# Side-chain swaps in a minibinder against a Rhodospirillales abasic site processing protein

The binder covers a surface made mostly of loops on the abasic site processing protein from Rhodospirillales. There, a tryptophan and a proline offer nonpolar footholds among the charged side chains of glutamates and arginines.

Target sequence: MCSRFELNHPAREVRTRFHLSEPPILARPGETRPTDMALVIGPRGARLARWGLPVEWETRPLINARAETLASRPTFRPLLAGGRVLVPASWWWEWRVEGKHRIKTRLSPVDGHILALAGLFDGERFVIVTCAASEQIFPLNDRMPVLLGEDAARDWLDPKTPAAAASRGLLPSEMALELTAETPPPAQGDLF

Starting design, a helical minibinder of 89 residues: NEELKKQSEALLKLLRKLVKEFGDEDLHADEKIYKKNEGAFQAILEEFLKTGDIEAVVKKAEGMSKEEKKAFINFLINQYVEMKEYLAQ

Here is the predicted structure of the unmutated complex.
Amino acid sequence: MCSRFELNHPAREVRTRFHLSEPPILARPGETRPTDMALVIGPRGARLARWGLPVEWETRPLINARAETLASRPTFRPLLAGGRVLVPASWWWEWRVEGKHRIKTRLSPVDGHILALAGLFDGERFVIVTCAASEQIFPLNDRMPVLLGEDAARDWLDPKTPAAAASRGLLPSEMALELTAETPPPAQGDLF
Amino acid sequence: NEELKKQSEALLKLLRKLVKEFGDEDLHADEKIYKKNEGAFQAILEEFLKTGDIEAVVKKAEGMSKEEKKAFINFLINQYVEMKEYLAQ
């Protein structure tokens, strides 16, 4: 499950990366968690949206949608036609299990470019589209966010591209990633 | 349509109970397990829609594996959302 990411690039670089007419208004700096506001890019430009789609059957919102089943899931199927967005990110996190410990691990592109995660947006709230993990990611999680390259991102964002065609780009990325273990100092509770 | 509305409300109550009892952070289920059990899940749903008996469904779900519980809850979510889509037309 993709549950943590950060956009840590200046607004002017986001503008350039995504061809925006002006630098976007960015969300609060730091780690983005479920229910936080984050930048999304739709066909009409950038805006802030809340991470998590509310549902009637529990209090926790949906934060991910699996690429493999989008068209068949009634929850996500309506968003495929007009709700496709990009979610800019500098990196995301996964947790590697080592014995009793979970090692927070940052995954970032080796060249430092801004990632374009595939997202679905309902006008206020968004979810991140996930796929099967690449070989590099699999030791940490069997899922990863869909990281779109330039051509796939253009197709995903274009409302004139049919949903089936746009969805063909929702594949595990072969992008070179740097994995950085981030082990915070132990709190008393964490020692047990 | 009034009957379908009552059924959707009953199913939502069942879903809230099952998610509270058996829910996990990731309710996504293995597609092979989902497809293998879809017929049995449909039969449980059809009996529930006739009886309204939430505790009978909870008891059947207690006998399922962890992955089967996730698949069952996902099946019921999909049915509920489709009922709501139909009612919204």

All structures and changes in binding described here are computed, not measured. Each variant is made from the best design so far, called the reference, and compared with it. Swaps are always in the binder.

## Helix 4

The first swap is E85Q, at a glutamate that forms a salt bridge with target R77. The variant ranks higher and becomes the reference. Q85 rests against target P74 and hydrogen-bonds to its backbone, while binder E82 takes over the bridge to R77. The amide can donate a hydrogen bond where the carboxylate cannot, so the likely benefit is a new anchor that still leaves R77 paired.

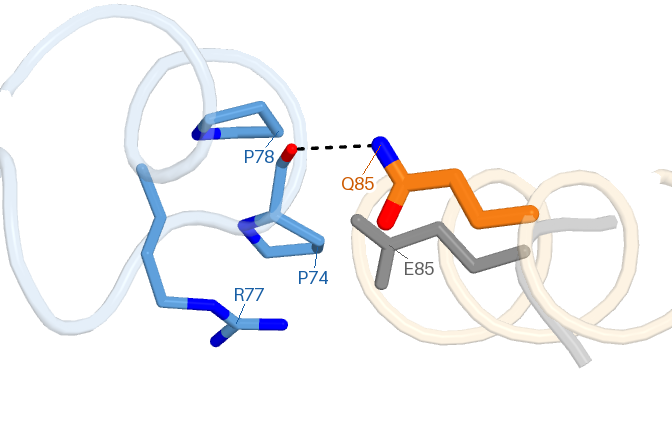
E85Q near target P74, R77 and P78, with the old side chain gray, the new one orange and target residues blue. Throughout, dashed lines are the polar contacts of just the one model drawn; the discussion ignores those that don't recur across predictions.

N74L replaces a helix 4 asparagine that has no stable contact with the target. This is expected to reduce affinity greatly. The binder adopts a different pose, in which L74 only grazes target L26, A27 and P29. An exposed hydrophobic side chain may favor this other placement at the expense of the original one.

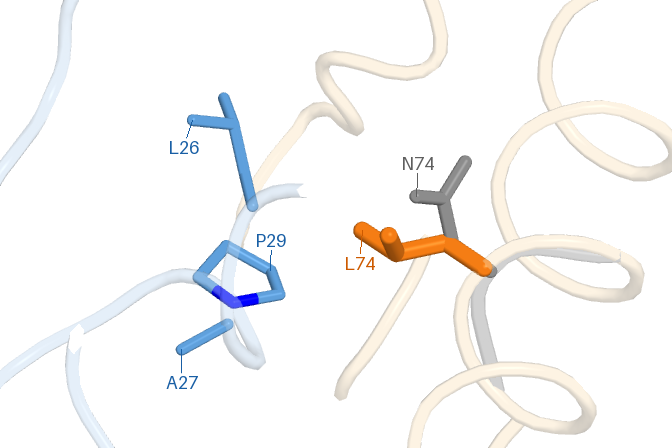
N74L with target L26, A27 and P29, the old binder laid onto the new pose.

## Helix 1, the following loop and helix 4

In the loop after helix 1, E25D shortens a residue whose backbone hydrogen-bonds to target R60. The ranking is essentially unchanged, and the swap is not kept. D25 forms a salt bridge with R60 instead, apparently trading one polar contact for another of similar value.

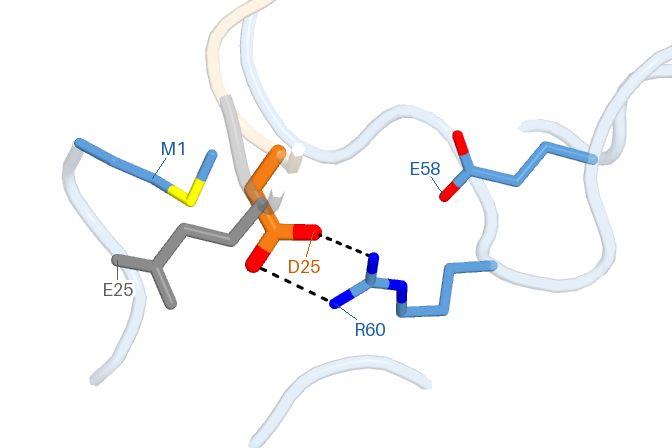
E25D with target M1, E58 and R60.

R16K alters a helix 1 arginine that hydrogen-bonds to the backbone of target E56 and lies against target W57. The variant ranks far lower and cannot be placed reliably on the target. Since lysine preserves the charge, the position probably depends on the reach of arginine and on its flat guanidinium group, which suits both hydrogen bonding and contact with an aromatic ring.

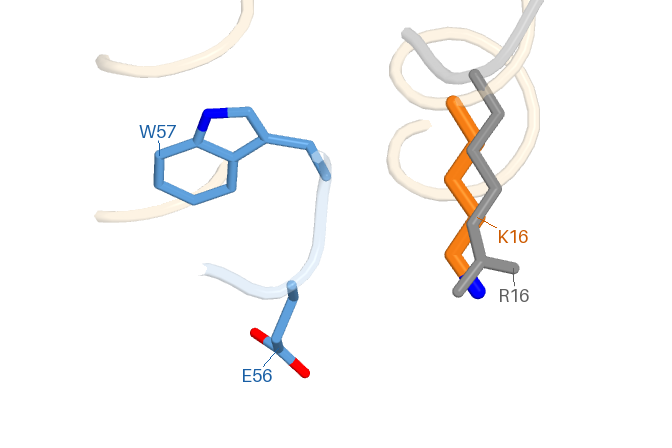
R16K with target E56 and W57.

D26L puts leucine in place of a loop aspartate that touches target M1 in the reference and pairs with target R66 in the starting design. Predicted affinity falls sharply, and no dependable pose emerges. A nonpolar side chain plausibly fits poorly beside this arginine-rich surface, or fails to support the shape of the binder loop.

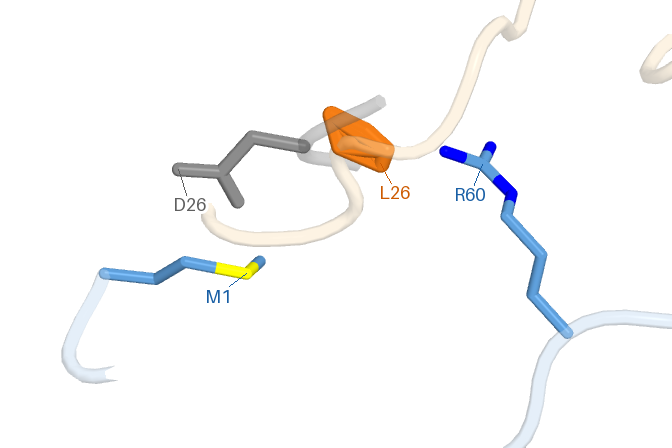
D26L laid onto the earlier design's pose, with target M1 and R60.

One variant combines D24Q, I77Y and E82Y. In the loop, the backbone of D24 hydrogen-bonds to target R60. On helix 4, I77 sits against target W57, while E82 touches target P74 and pairs with target R77. The combination ranks far lower, and its placement is uncertain. Two bulky tyrosines could crowd the helix face, but the effects of the three swaps cannot be separated.

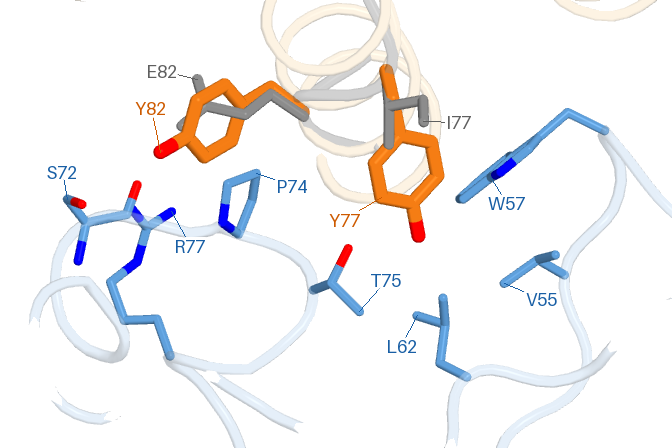
E82Y and I77Y laid onto the earlier design's pose, with target residues including W57, L62, P74 and R77.

## The helical face over target W57 and P74

N78D introduces a negative charge at a helix 4 position that leans on target P74. A large gain in affinity is expected, and this variant becomes the reference. D78 keeps the P74 contact and also lies along target R73, forming a salt bridge with it. Aspartate is nearly the same shape as asparagine, so it probably adds the charge pair without disturbing the fit.

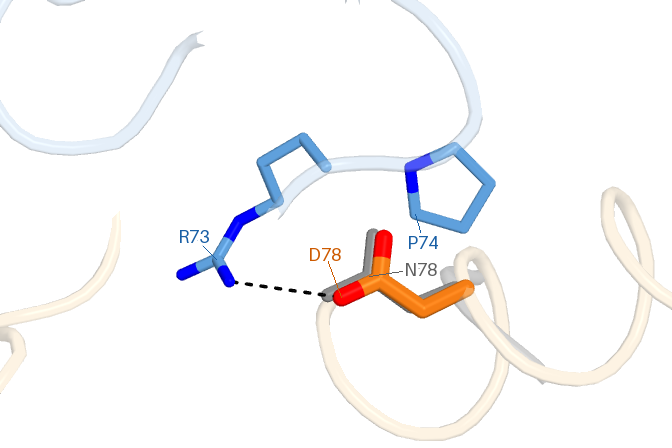
N78D with target R73 and P74.

L12I, Y80E and E82H are made together. L12 on helix 1 and Y80 on helix 4 both contact target E56 and W57, with Y80 hydrogen-bonding to E56, and E82 engages target P74 and R77. The variant ranks far below the reference. I12 retains only the E56 contact, E80 brings its negative charge close to E56, and H82 touches P74 without a salt bridge. Elsewhere in the binder, L15 gains contact with W57, V81 loses it, and D24 loses its bond to target R60. Charge repulsion and poorer packing around the tryptophan are plausible causes, although no single swap is isolated.

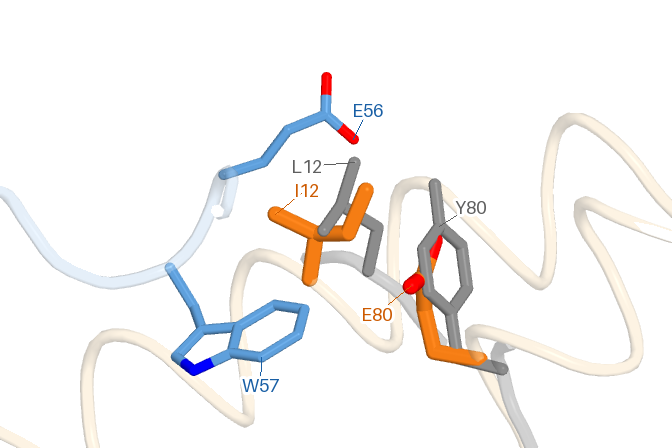
Y80E and L12I with target E56 and W57.

## The binder loop along target E58 to R66

H28R exchanges a loop histidine that rests on target R66. The swap is expected to reduce affinity substantially, and the complex has no well-defined arrangement. A long, positively charged side chain would probably repel R66 or crowd its surroundings.

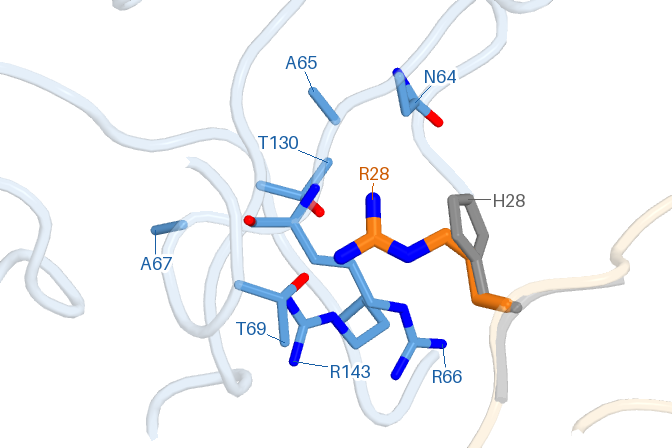
H28R laid onto the earlier design's pose, with target residues including N64, R66, T69 and R143.

D24E lengthens the loop residue whose backbone bonds to target R60. The variant ranks about level with the reference and is not adopted. E24 makes only glancing contact with target E58 and R60, which suggests that this backbone bond is dispensable, at least while the side chain stays acidic.

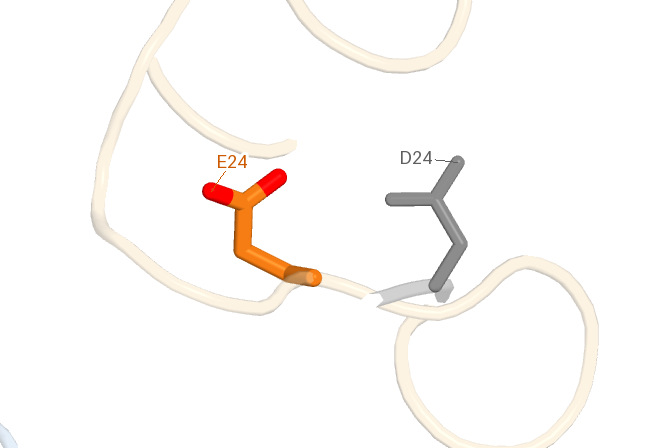
D24E, with the old binder laid onto the new pose and no target residue near enough to draw.

The next variant joins L27Q, H28N and E82A. Beforehand, L27 only brushes target E58, H28 lies against target R66, and E82 contacts target P74 and R77. This set ranks higher, and all three swaps pass into the reference. Q27 hydrogen-bonds to E58 and to the backbone of target P61, and fits against target L62. N28 stays against R66, bonds to it through its own backbone, and also bonds to the backbone of target N64. A82 gives up the salt bridge and scarcely reaches P74.

Amides suit an exposed target loop because they can pair with its free backbone groups. The new bonds may outweigh the lost bridge, but the credit belongs to the three swaps jointly.

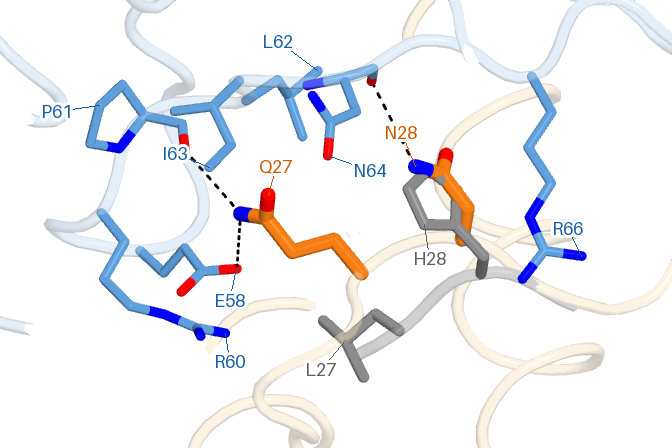
H28N and L27Q with target residues including E58, P61, L62, N64 and R66.

## Positions on helices 2, 1 and 4

N37K adds a positive charge on helix 2, where the asparagine has no persistent partner on the target. Predicted affinity hardly moves, and the reference stands. The lysine finds no partner either, as would be expected outside the interface.

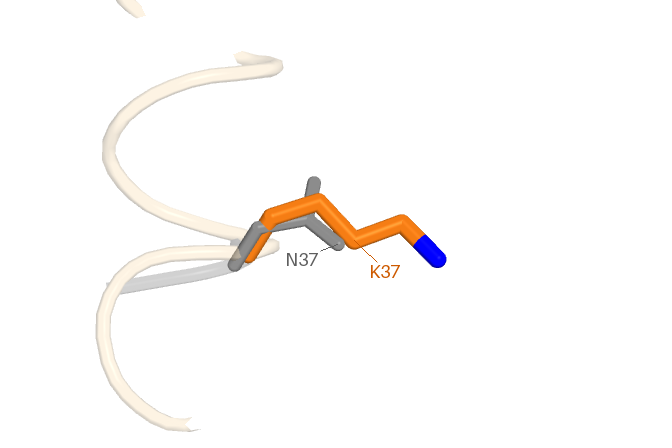
N37K, with no target residue close enough to draw.

On helix 1, L15I moves the branch point of a side chain that now touches target W57. The two designs rank about equally, so leucine stays. I15 also meets W57, suggesting that either aliphatic shape serves here.

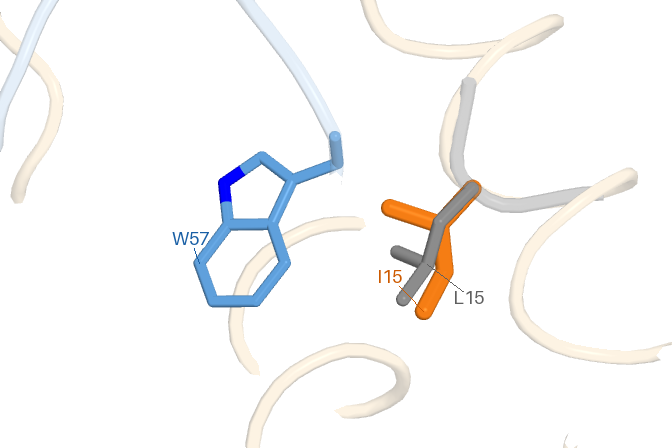
L15I with target W57.

Q85V replaces the helix 4 glutamine that hydrogen-bonds to the backbone of target P74. The result is a much lower ranking. V85 makes no lasting contact, and binder E25 loses its backbone bond to target R60. Neither valine nor the original glutamate offers a side-chain hydrogen-bond donor, which may explain why glutamine is preferred to both.

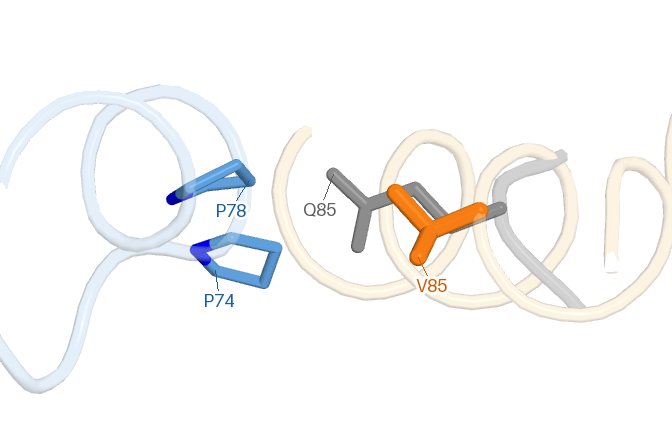
Q85V with target P74 and P78.

## The loop's flanks and helix 4

D24G, D30A and K84R form one variant. The backbone of D24 bonds to target R60, while D30 in the loop and K84 on helix 4 lightly touch target R66 and E56, respectively. Together the swaps are expected to reduce affinity greatly. G24 only skims target E58 and R60, and A30 and R84 have no steady partners. Binder E25 loses its bond to R60, and binder Q27 shifts from target P61 and L62 to R66. The loop appears to rearrange, perhaps loosened by glycine or by the loss of D30, but the cause cannot be assigned to one swap.

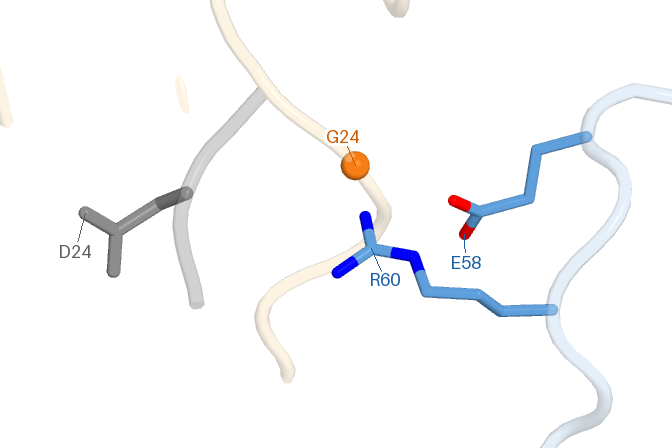
D24G with target E58 and R60, the old binder laid onto the new pose.

D30P changes only the aspartate that lightly touches target R66. This variant ranks far lower, leaving the reference in place. P30 has no stable contact, binder D24 and E25 lose their backbone bonds to target R60, and binder Q27 loses its bond to target P61. Proline restricts the backbone and may distort the loop. Because both variants lacking D30 disturb neighboring contacts, the aspartate itself may also help to hold the loop's shape.

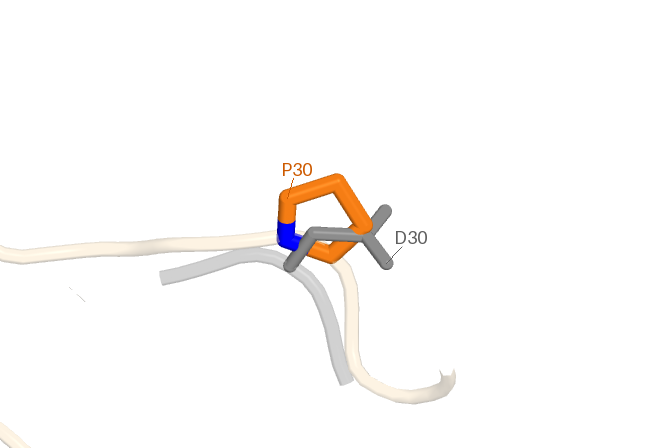
D30P, with the old binder laid onto the new pose and no target residue near enough to draw.

## The whole interface

The best design carries L27Q, H28N, N78D, E82A and E85Q. It ranks far higher than the starting design, and its interface is predicted with confidence.

Final sequence: NEELKKQSEALLKLLRKLVKEFGDEDQNADEKIYKKNEGAFQAILEEFLKTGDIEAVVKKAEGMSKEEKKAFINFLIDQYVAMKQYLAQ

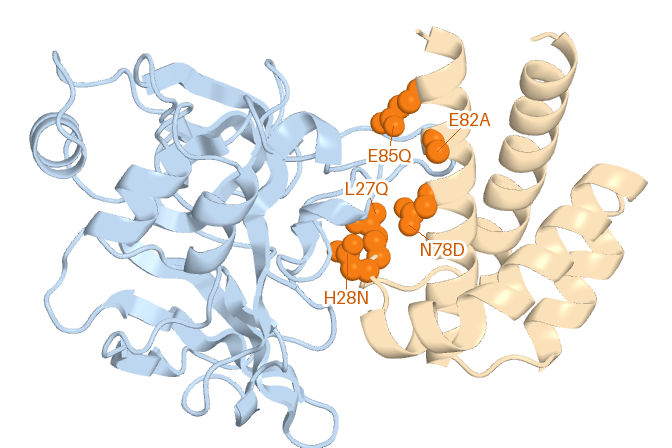
The final complex, with the target pale blue, the binder pale orange and side chains that differ from the start as orange spheres.

The predictions favor a binder that surrounds target W57 with nonpolar side chains at 12, 15, 77 and 81, together with R16 and Y80, which also hydrogen-bond to target E56. Isoleucine is tolerated at 15, but lysine does not stand in for arginine at 16. On helix 4, they favor aspartate at 78 to pair with target R73 and glutamine at 85 to reach the backbone of target P74. In the loop, they favor amides at 27 and 28, tested only together and alongside alanine at 82, with D26 and D30 retained near target R66. Either acidic residue is acceptable at 24 or 25.

The predictions argue against leucine at 26 or 74, valine at 85, arginine at 28 and proline at 30. Combined swaps also cast doubt, less directly, on an acid at 80, tyrosines at 77 and 82, and glycine at 24.